Target, a bacterial STAS/SEC14 domain-containing protein: MIEKIPDLPDNVLGFKAKGTVTERDYETIIIPAVEDLFSRQEKIRFLYHLGEEFTGFEAAAIWDDTKLGMKHLTGWERVAIVSDTEWVRAAIKIFGVVIPGRVRAFHNNEIAEATRWISE

Starting design, a 68-residue minibinder: SEDEEEEELLEKLIKEAEEFEEIVIERIREIAKKNGEDEEEVEARIKAVKRVFDIVIELIKAAAKNQQ

Computed backbone of the complex, before any changes:
């Protein structure tokens, strides 16, 4: 399940994951929002909170996330991942090498710091 | 059966990931050539893409088995 994080600047999209993140979450919420923002701006910032209520991804959701990330290689100006899940943190740091934008991993207790950084 | 349907989905996603990996690598090379990027930097990015796709494929496999 995905919830949009409110009160972010116009060039920032934020989402919070709870339970299992599904293919439907990506296709009906995340992908449309991201593509809509890219239709208006060349560079965007992304905040993803995979907190204590997050339990995992459907396989198709992992694939949808990967396609979305790689489709816009030069469009990600800043990406903040807030999670204590080690494989998530490891994966996003490697993605940071792939793209020219800036990628940072934050712990769950650093959500305020992540929000400030993504909003700068 | 449910097992066969899950295996077909897994095989489809893995095949799509492998094909897409090649597209992404080619795009990185095209961008690097246009911008005159250093060969060493380009190879580091390609290596990182391959690592990401290796991780993605393993995560897809794990998610299909509900072992996370």
């Amino acid at each position: 399940m995905i919830e949009k994080i409110p009160d972010l600047p116009d060039n920032v999209l934020g989402f919070k994951a709870k339970g299992t993140v599904t293919e439907r979450d990506y296709e009906t919420i995340i992908i449309p929002a991201v593509e809509d923002l890219f239709s208006r701006q060349e560079k965007i910032r992304f905040l993803y909170h995979l907190g204590e209520e997050f339990t995992g991804f459907e396989a198709a959701a992992i694939w949808d996330d990967t396609k979305l990330g790689m489709k816009h290689l030069t469009g990600w100006e800043r990406v903040a991942i807030v999670s204590d899940t080690e494989w998530v943190r490891a994966a996003i740091k490697i993605f940071g090498v792939v793209i020219p934008g800036r990628v940072r991993a934050f712990h769950n207790n650093e959500i305020a710091e992540a929000t400030r950084w993504i909003s700068e | 059966s449910e097992d066969e349907e899950e295996e077909e989905l897994l095989e489809k996603l893995i095949k799509e990931a492998e094909e897409f990996e090649e597209i992404v690598i080619e795009r990185i090379r095209e961008i690097a050539k246009k911008n005159g990027e250093d060969e060493e930097e380009v190879e580091a990015r390609i290596k990182a893409v391959k690592r990401v796709f290796d991780i993605v494929i393993e995560l897809i496999k794990a998610a299909a088995k509900n072992q996370q």

The site lay mainly on two helical stretches of the target, one carrying Ala59, Ile62, Trp63, Thr66, Lys67 and Met70, the other Trp87, Ile94, Val97 and Val98. The binder's first helix ran past target Trp63 and Met70, while its second helix touched both stretches. All structures and binding outcomes here were computed predictions, and none was measured experimentally.

Step 1, p.Val49Ala in the second helix, gave a better predicted binder than the starting design. Alanine kept valine's contact with target Val98. Elsewhere, binder Ile31 now reached target Leu73 and Thr74, and binder Arg45 gained a hydrogen bond to the backbone of target Val97. The smaller side chain may have let this end of the binder settle closer. The mutant became the incumbent, the design on which further mutations were made.

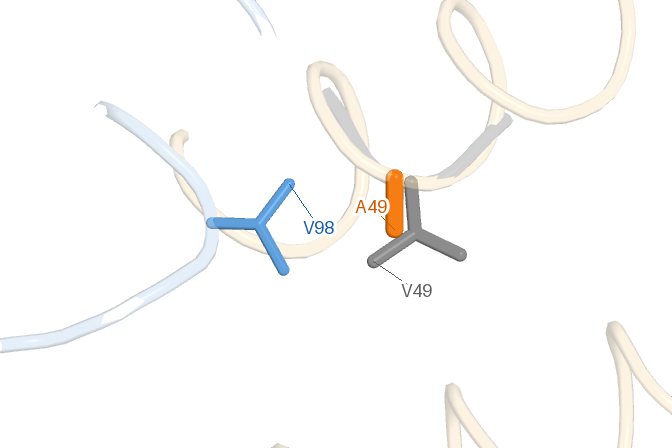
Binder p.Val49Ala beside target Val98, with the old side chain in gray, the new one in orange and the target in blue. Only one of the repeated predictions is pictured each time, with dashes for its possible hydrogen bonds; the text goes by what most predictions agree on, which may be fewer bonds.

Step 2, p.Arg45Gln, made the modelled interaction far weaker. Arginine, a turn away from binder Ala49, had rested against target Val98 and hydrogen-bonded to the backbone of Val97 and Ile99. With glutamine, the binder could not be placed reliably. A shorter, neutral side chain probably could not replace arginine at the carbonyls exposed where the target helix ends. Arg45 stayed.

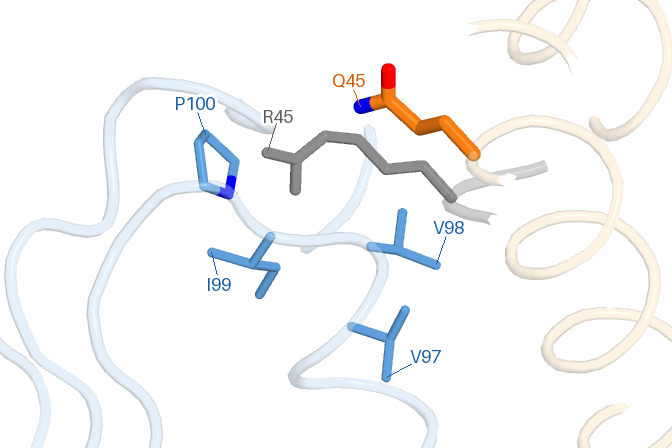
Binder p.Arg45Gln with target Val97, Val98, Ile99 and Pro100.

Step 3 introduced p.Val24Gly into the first helix and produced a much poorer predicted binder. Valine had sat against target Met70, which glycine hardly reached. Binder Val52 also lost Met70, and Arg45 lost its bond to target Val97. Glycine likely left a hydrophobic gap and may have loosened the helix too, so the valine was worth keeping.

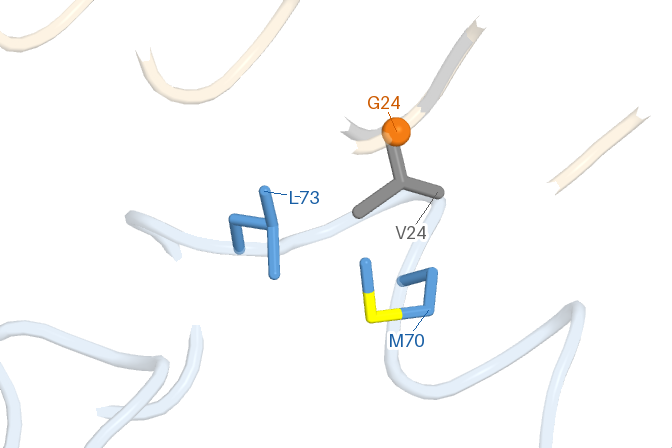
Binder p.Val24Gly near target Met70 and Leu73.

In step 4, p.Ala64Phe left predicted binding about the same. Near the end of the second helix, alanine had only grazed target Ala59, whereas phenylalanine made full contact with it. Covering a small residue at the edge of the site apparently added little, and the incumbent stood.

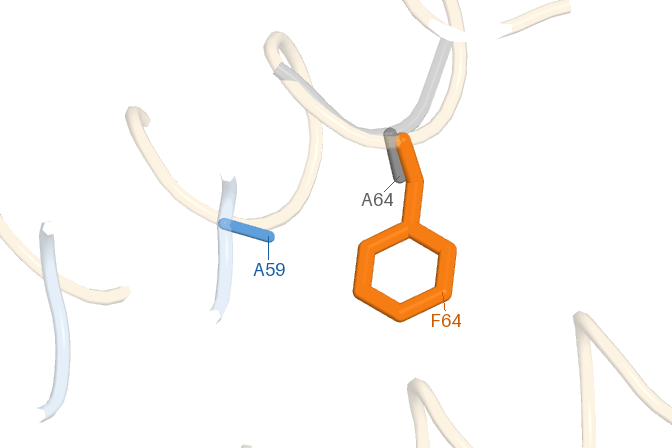
Binder p.Ala64Phe next to target Ala59.

With p.Val52Asn, step 5, the modelled interaction got weaker. From the middle of the second helix, valine had bridged target Met70 and Ile94, linking the two stretches of the site. Asparagine held only Met70. Though similar in size, its polar amide was probably costly to bury among hydrophobic side chains. The mutation was dropped.

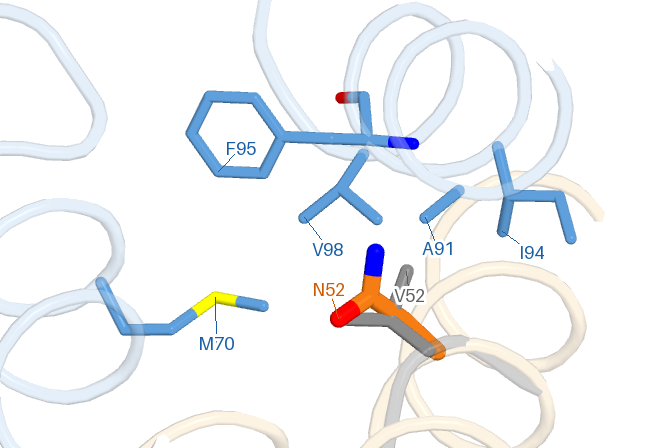
Binder p.Val52Asn among target Met70, Ala91, Ile94, Phe95 and Val98.

Step 6, p.Phe20Tyr in the first helix, yielded a better predicted binder. The ring still lay against target Trp63, Lys67 and Met70, and the added hydroxyl formed a hydrogen bond to the backbone of target Lys71. Adding a polar tip without giving up aromatic packing plausibly explained the gain. The incumbent now carried p.Phe20Tyr + p.Val49Ala.

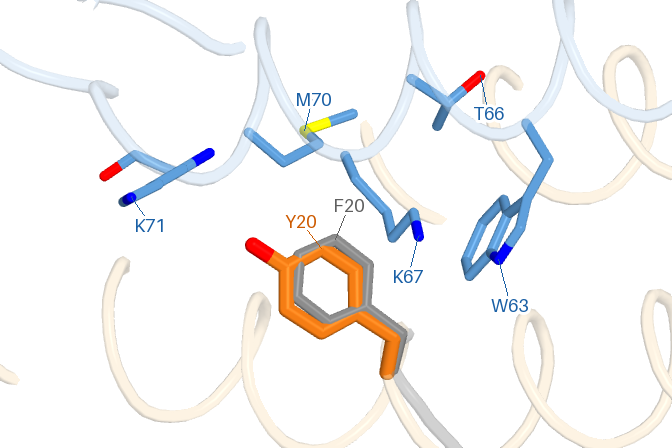
Binder p.Phe20Tyr with target Trp63, Thr66, Lys67, Met70 and Lys71.

Step 7, p.Ala63Ile late in the second helix, made no appreciable difference to predicted binding. Isoleucine kept alanine's contact with target Ala59 and added Ile62. Binder Val56 also picked up target Ile62, while binder Ile60 traded that residue for target Ala59. The packing seemed to have been redistributed more than improved, and alanine remained.

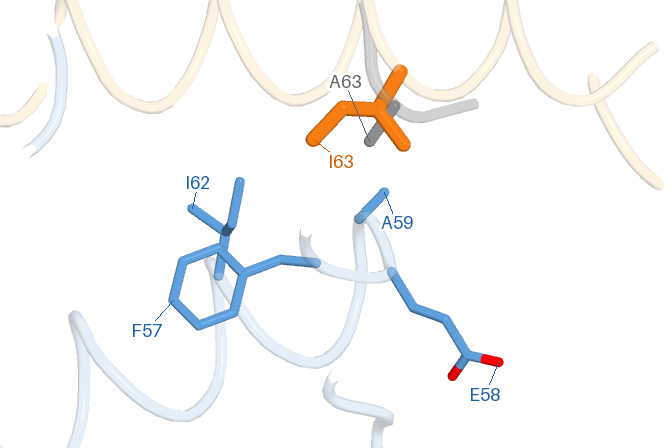
Binder p.Ala63Ile beside target Phe57, Glu58, Ala59 and Ile62.

After p.Arg51Trp in step 8, the modelled interaction was essentially unchanged. Both side chains leaned from the second helix onto target Ile94. The aliphatic part of arginine may already have supplied what that contact needed, and the indole found no new partner. The incumbent kept Arg51.

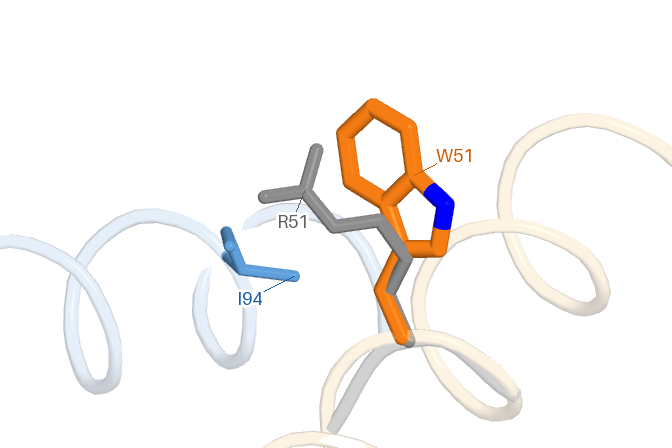
Binder p.Arg51Trp next to target Ile94.

Step 9, p.Phe53His, resulted in a poorer predicted binder. In the incumbent, this second-helix phenylalanine touched target Trp63 and Met70. Histidine made no consistent contact with the target, and a new contact between binder Leu13 and target Ala60 did not compensate. The smaller, more polar ring presumably suited this hydrophobic patch less well, and it was not kept.

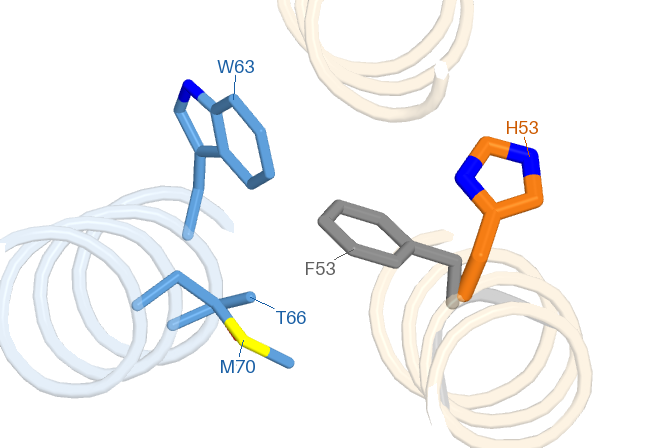
Binder p.Phe53His with target Trp63, Thr66 and Met70.

In step 10, p.Ala48Leu weakened the modelled interaction greatly. Leucine met target Val97 from the second helix just as alanine had, but binder Arg45 lost its bond to the backbone of target Ile99. Binder Ile31 and Tyr20 also came away from target Leu73 and Lys67, respectively, although binder Leu13 gained target Ala60. Such scattered changes suggested that the extra bulk had shifted the whole binder. Ala48 was retained.

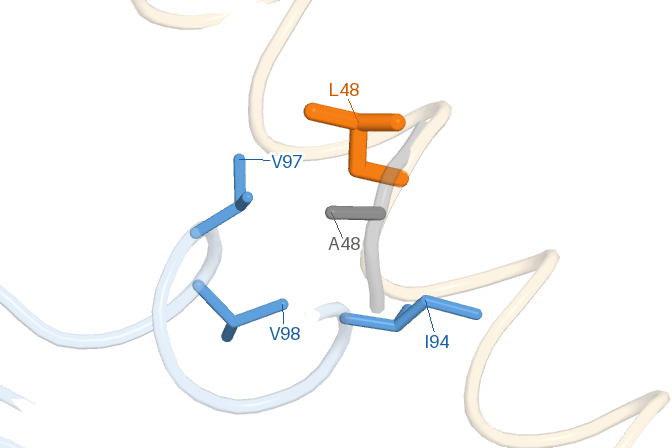
Binder p.Ala48Leu facing target Ile94, Val97 and Val98.

Step 11, p.Ala48Met at the same position, gave a far poorer predicted binder. Methionine kept target Val97 and added Ile94, so the contacts alone did not explain the result. Since both a branched and a flexible side chain had fared badly, the position probably had little room beyond alanine's methyl group. The incumbent was unchanged.

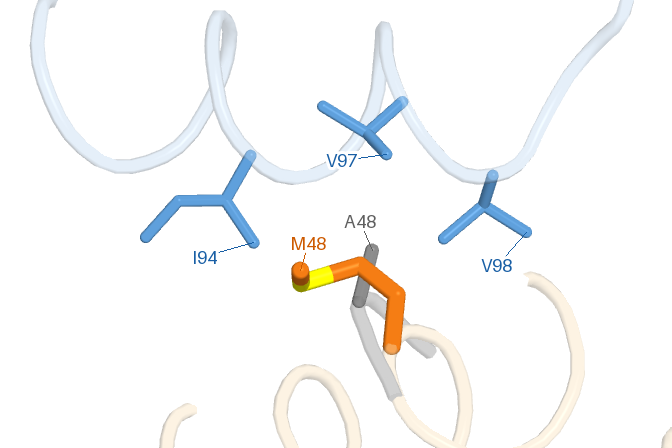
Binder p.Ala48Met facing target Ile94, Val97 and Val98.

With p.Arg45Tyr in step 12, the modelled interaction became much weaker. Tyrosine only brushed target Val97 and Val98, and arginine's backbone bond to Ile99 was gone. Binder Ile31 lost target Leu73, while binder Ile55 gained target Ile94. Together with the glutamine result, this pointed to a need for arginine's reach, charge and hydrogen-bond donors, and arginine again stayed.

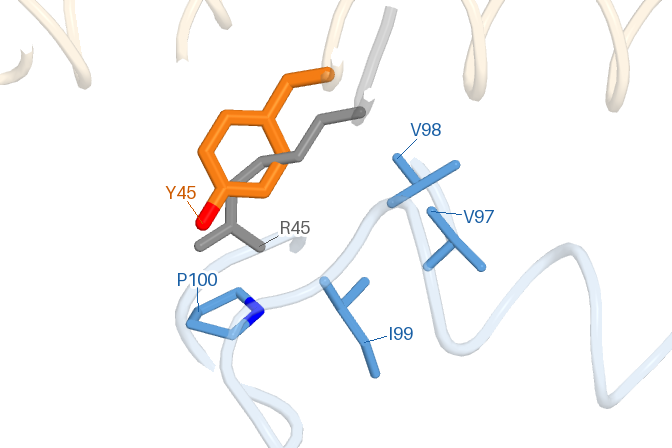
Binder p.Arg45Tyr with target Val97, Val98, Ile99 and Pro100.

Step 13, p.Glu16Asp in the first helix, produced a comparable predicted binder. The shorter acid still touched target Trp63 but no longer hydrogen-bonded to it, and binder Phe53 lost its contact with the same tryptophan. That hydrogen bond therefore appeared dispensable, perhaps because water could substitute. The mutation was not carried forward.

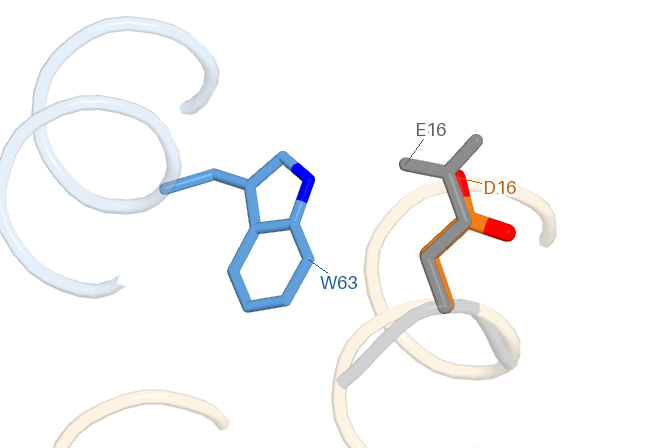
Binder p.Glu16Asp beside target Trp63.

In step 14, p.Ala63Tyr left the modelled interaction about as strong as before. Instead of target Ala59, tyrosine contacted target Gly56, Phe57, Ile62 and Trp87, while binder Tyr20 lost its bond to target Lys71. The changes may have offset each other, or, as the isoleucine result also suggested, extra contact here simply counted for little. Alanine was kept.

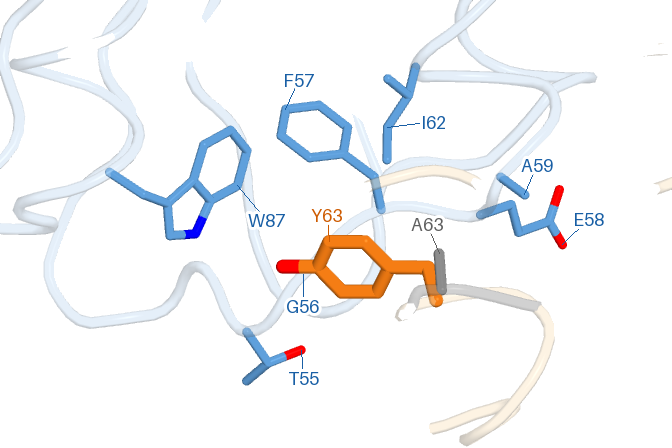
Binder p.Ala63Tyr among target residues including Gly56, Phe57, Ala59, Ile62 and Trp87.

Step 15, p.Ala49Glu, made a much poorer predicted binder. Glutamate kept target Val98 and reached Met70, and binder Leu13, Val52 and Ile55 gained target Ala60, Val98 and Ile94, respectively. However, binder Ile31 lost target Leu73 and Thr74, the contacts that had arrived with Ala49, and binder Tyr20 lost target Lys67. A longer, charged side chain between hydrophobic residues probably undid the close fit. Ala49 remained.

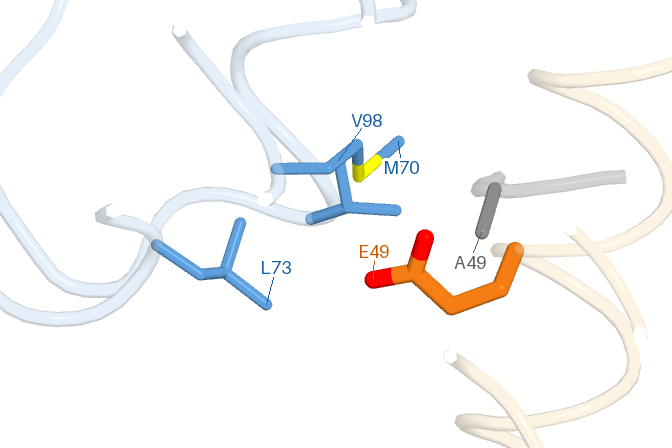
Binder p.Ala49Glu with target Met70, Leu73 and Val98.

After p.Leu59Ala in step 16, the modelled interaction got stronger. Alanine at this second-helix position still touched target Ile62 and Trp87, and binder Ile55 gained target Ala91. Trimming the leucine may have let the helix lie closer to the target. Binder Tyr20 lost its bond to target Lys71, so that bond was apparently not essential. The incumbent became p.Phe20Tyr + p.Val49Ala + p.Leu59Ala.

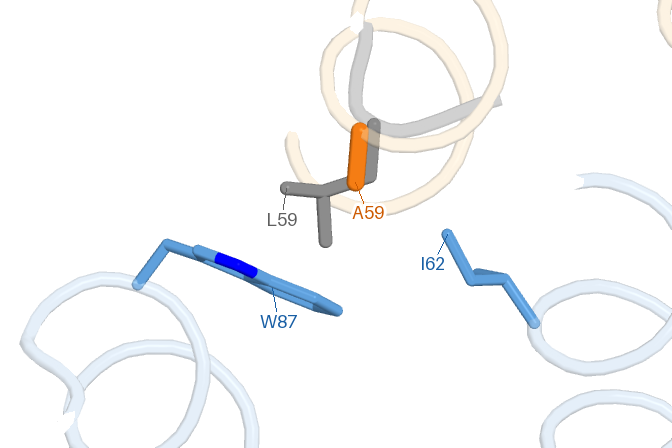
Binder p.Leu59Ala beside target Ile62 and Trp87.

Step 17, p.Ile60Phe at the neighbouring position, had little effect on predicted binding. Phenylalanine preserved isoleucine's contacts with target Ile62 and Trp63 and added target Ala59. There seemed to be room for a larger hydrophobic group but no reward for it, and Ile60 stayed.

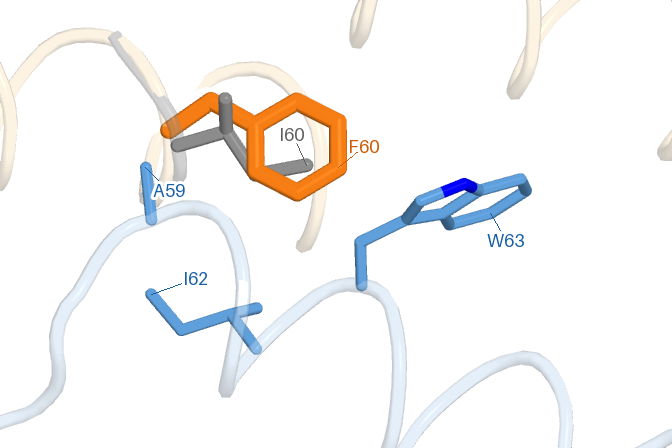
Binder p.Ile60Phe with target Ala59, Ile62 and Trp63.

With p.Arg27Met, step 18, the modelled interaction held level. Either side chain reached from the first helix to Leu73 in a target loop. This suggested that the contact relied on a long aliphatic chain and did not need the charge. The incumbent kept its arginine.

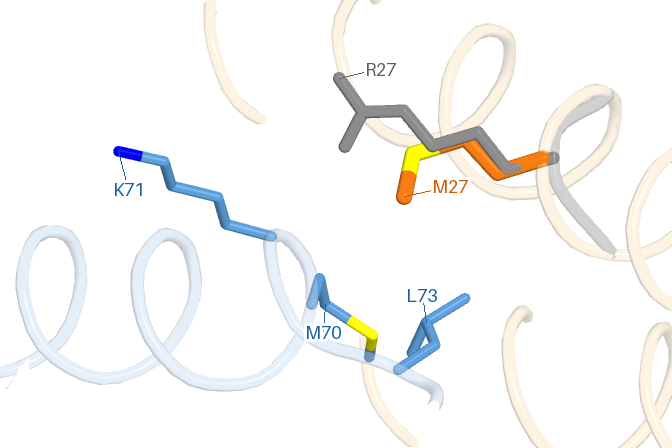
Binder p.Arg27Met near target Met70, Lys71 and Leu73.

Step 19, p.Ile60His, gave a far poorer predicted binder. Histidine kept target Ile62, touched target Ala59 and hydrogen-bonded to its backbone, but gave up Trp63. Binder Leu13 and Ala63 both lost target Ala59, and the binder's own Ala59 lost target Ile62. New bonds from binder Tyr20 to the backbone of target Lys67 and Lys71 did not make up for this. Because phenylalanine had been tolerated, polarity was a likelier cause than ring size. The mutation was discarded.

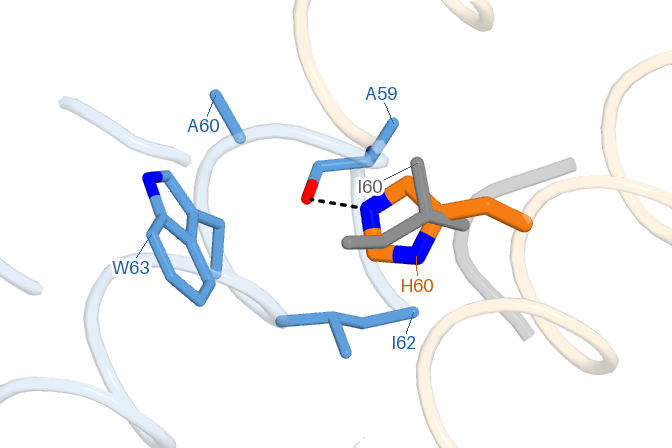
Binder p.Ile60His with target Ala59, Ala60, Ile62 and Trp63.

The best design overall was p.Phe20Tyr + p.Val49Ala + p.Leu59Ala, a far better predicted binder than the start, with a confidently modelled interface.

Its sequence: SEDEEEEELLEKLIKEAEEYEEIVIERIREIAKKNGEDEEEVEARIKAAKRVFDIVIEAIKAAAKNQQ

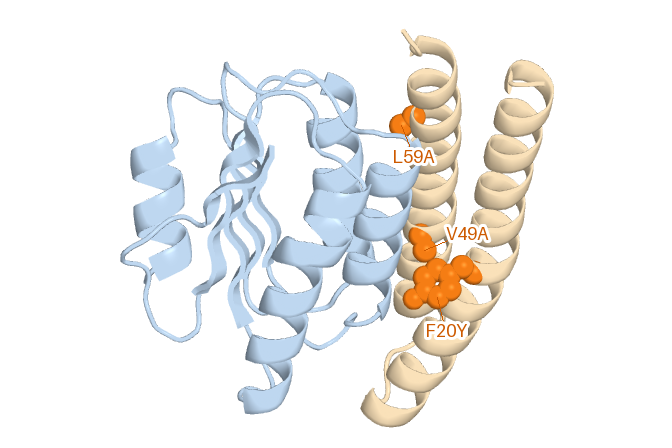
The whole final complex, with the target in pale blue, the binder in pale orange and the side chains of binder Tyr20, Ala49 and Ala59 as orange spheres.

Against this target, the predictions favored a hydrophobic centre, with binder Val24, Val52, Phe53 and Ile60 covering target Ile62, Trp63, Met70 and Ile94. Phenylalanine served equally well at binder position 60, and tyrosine was preferred to phenylalanine at 20. They also favored arginine at 45, bonded to the target backbone at Val97 and Ile99, and alanine at binder positions 48, 49 and 59, where the second helix seemed to need a close approach. Binder positions 16, 27, 51, 63 and 64 accepted the substitutions tried without benefit, even when contacts were added. The changes to avoid, by these predictions, were bulk at 48, a long charged side chain at 49, polar groups at 52, 53 or 60, glycine at 24 and the loss of Arg45.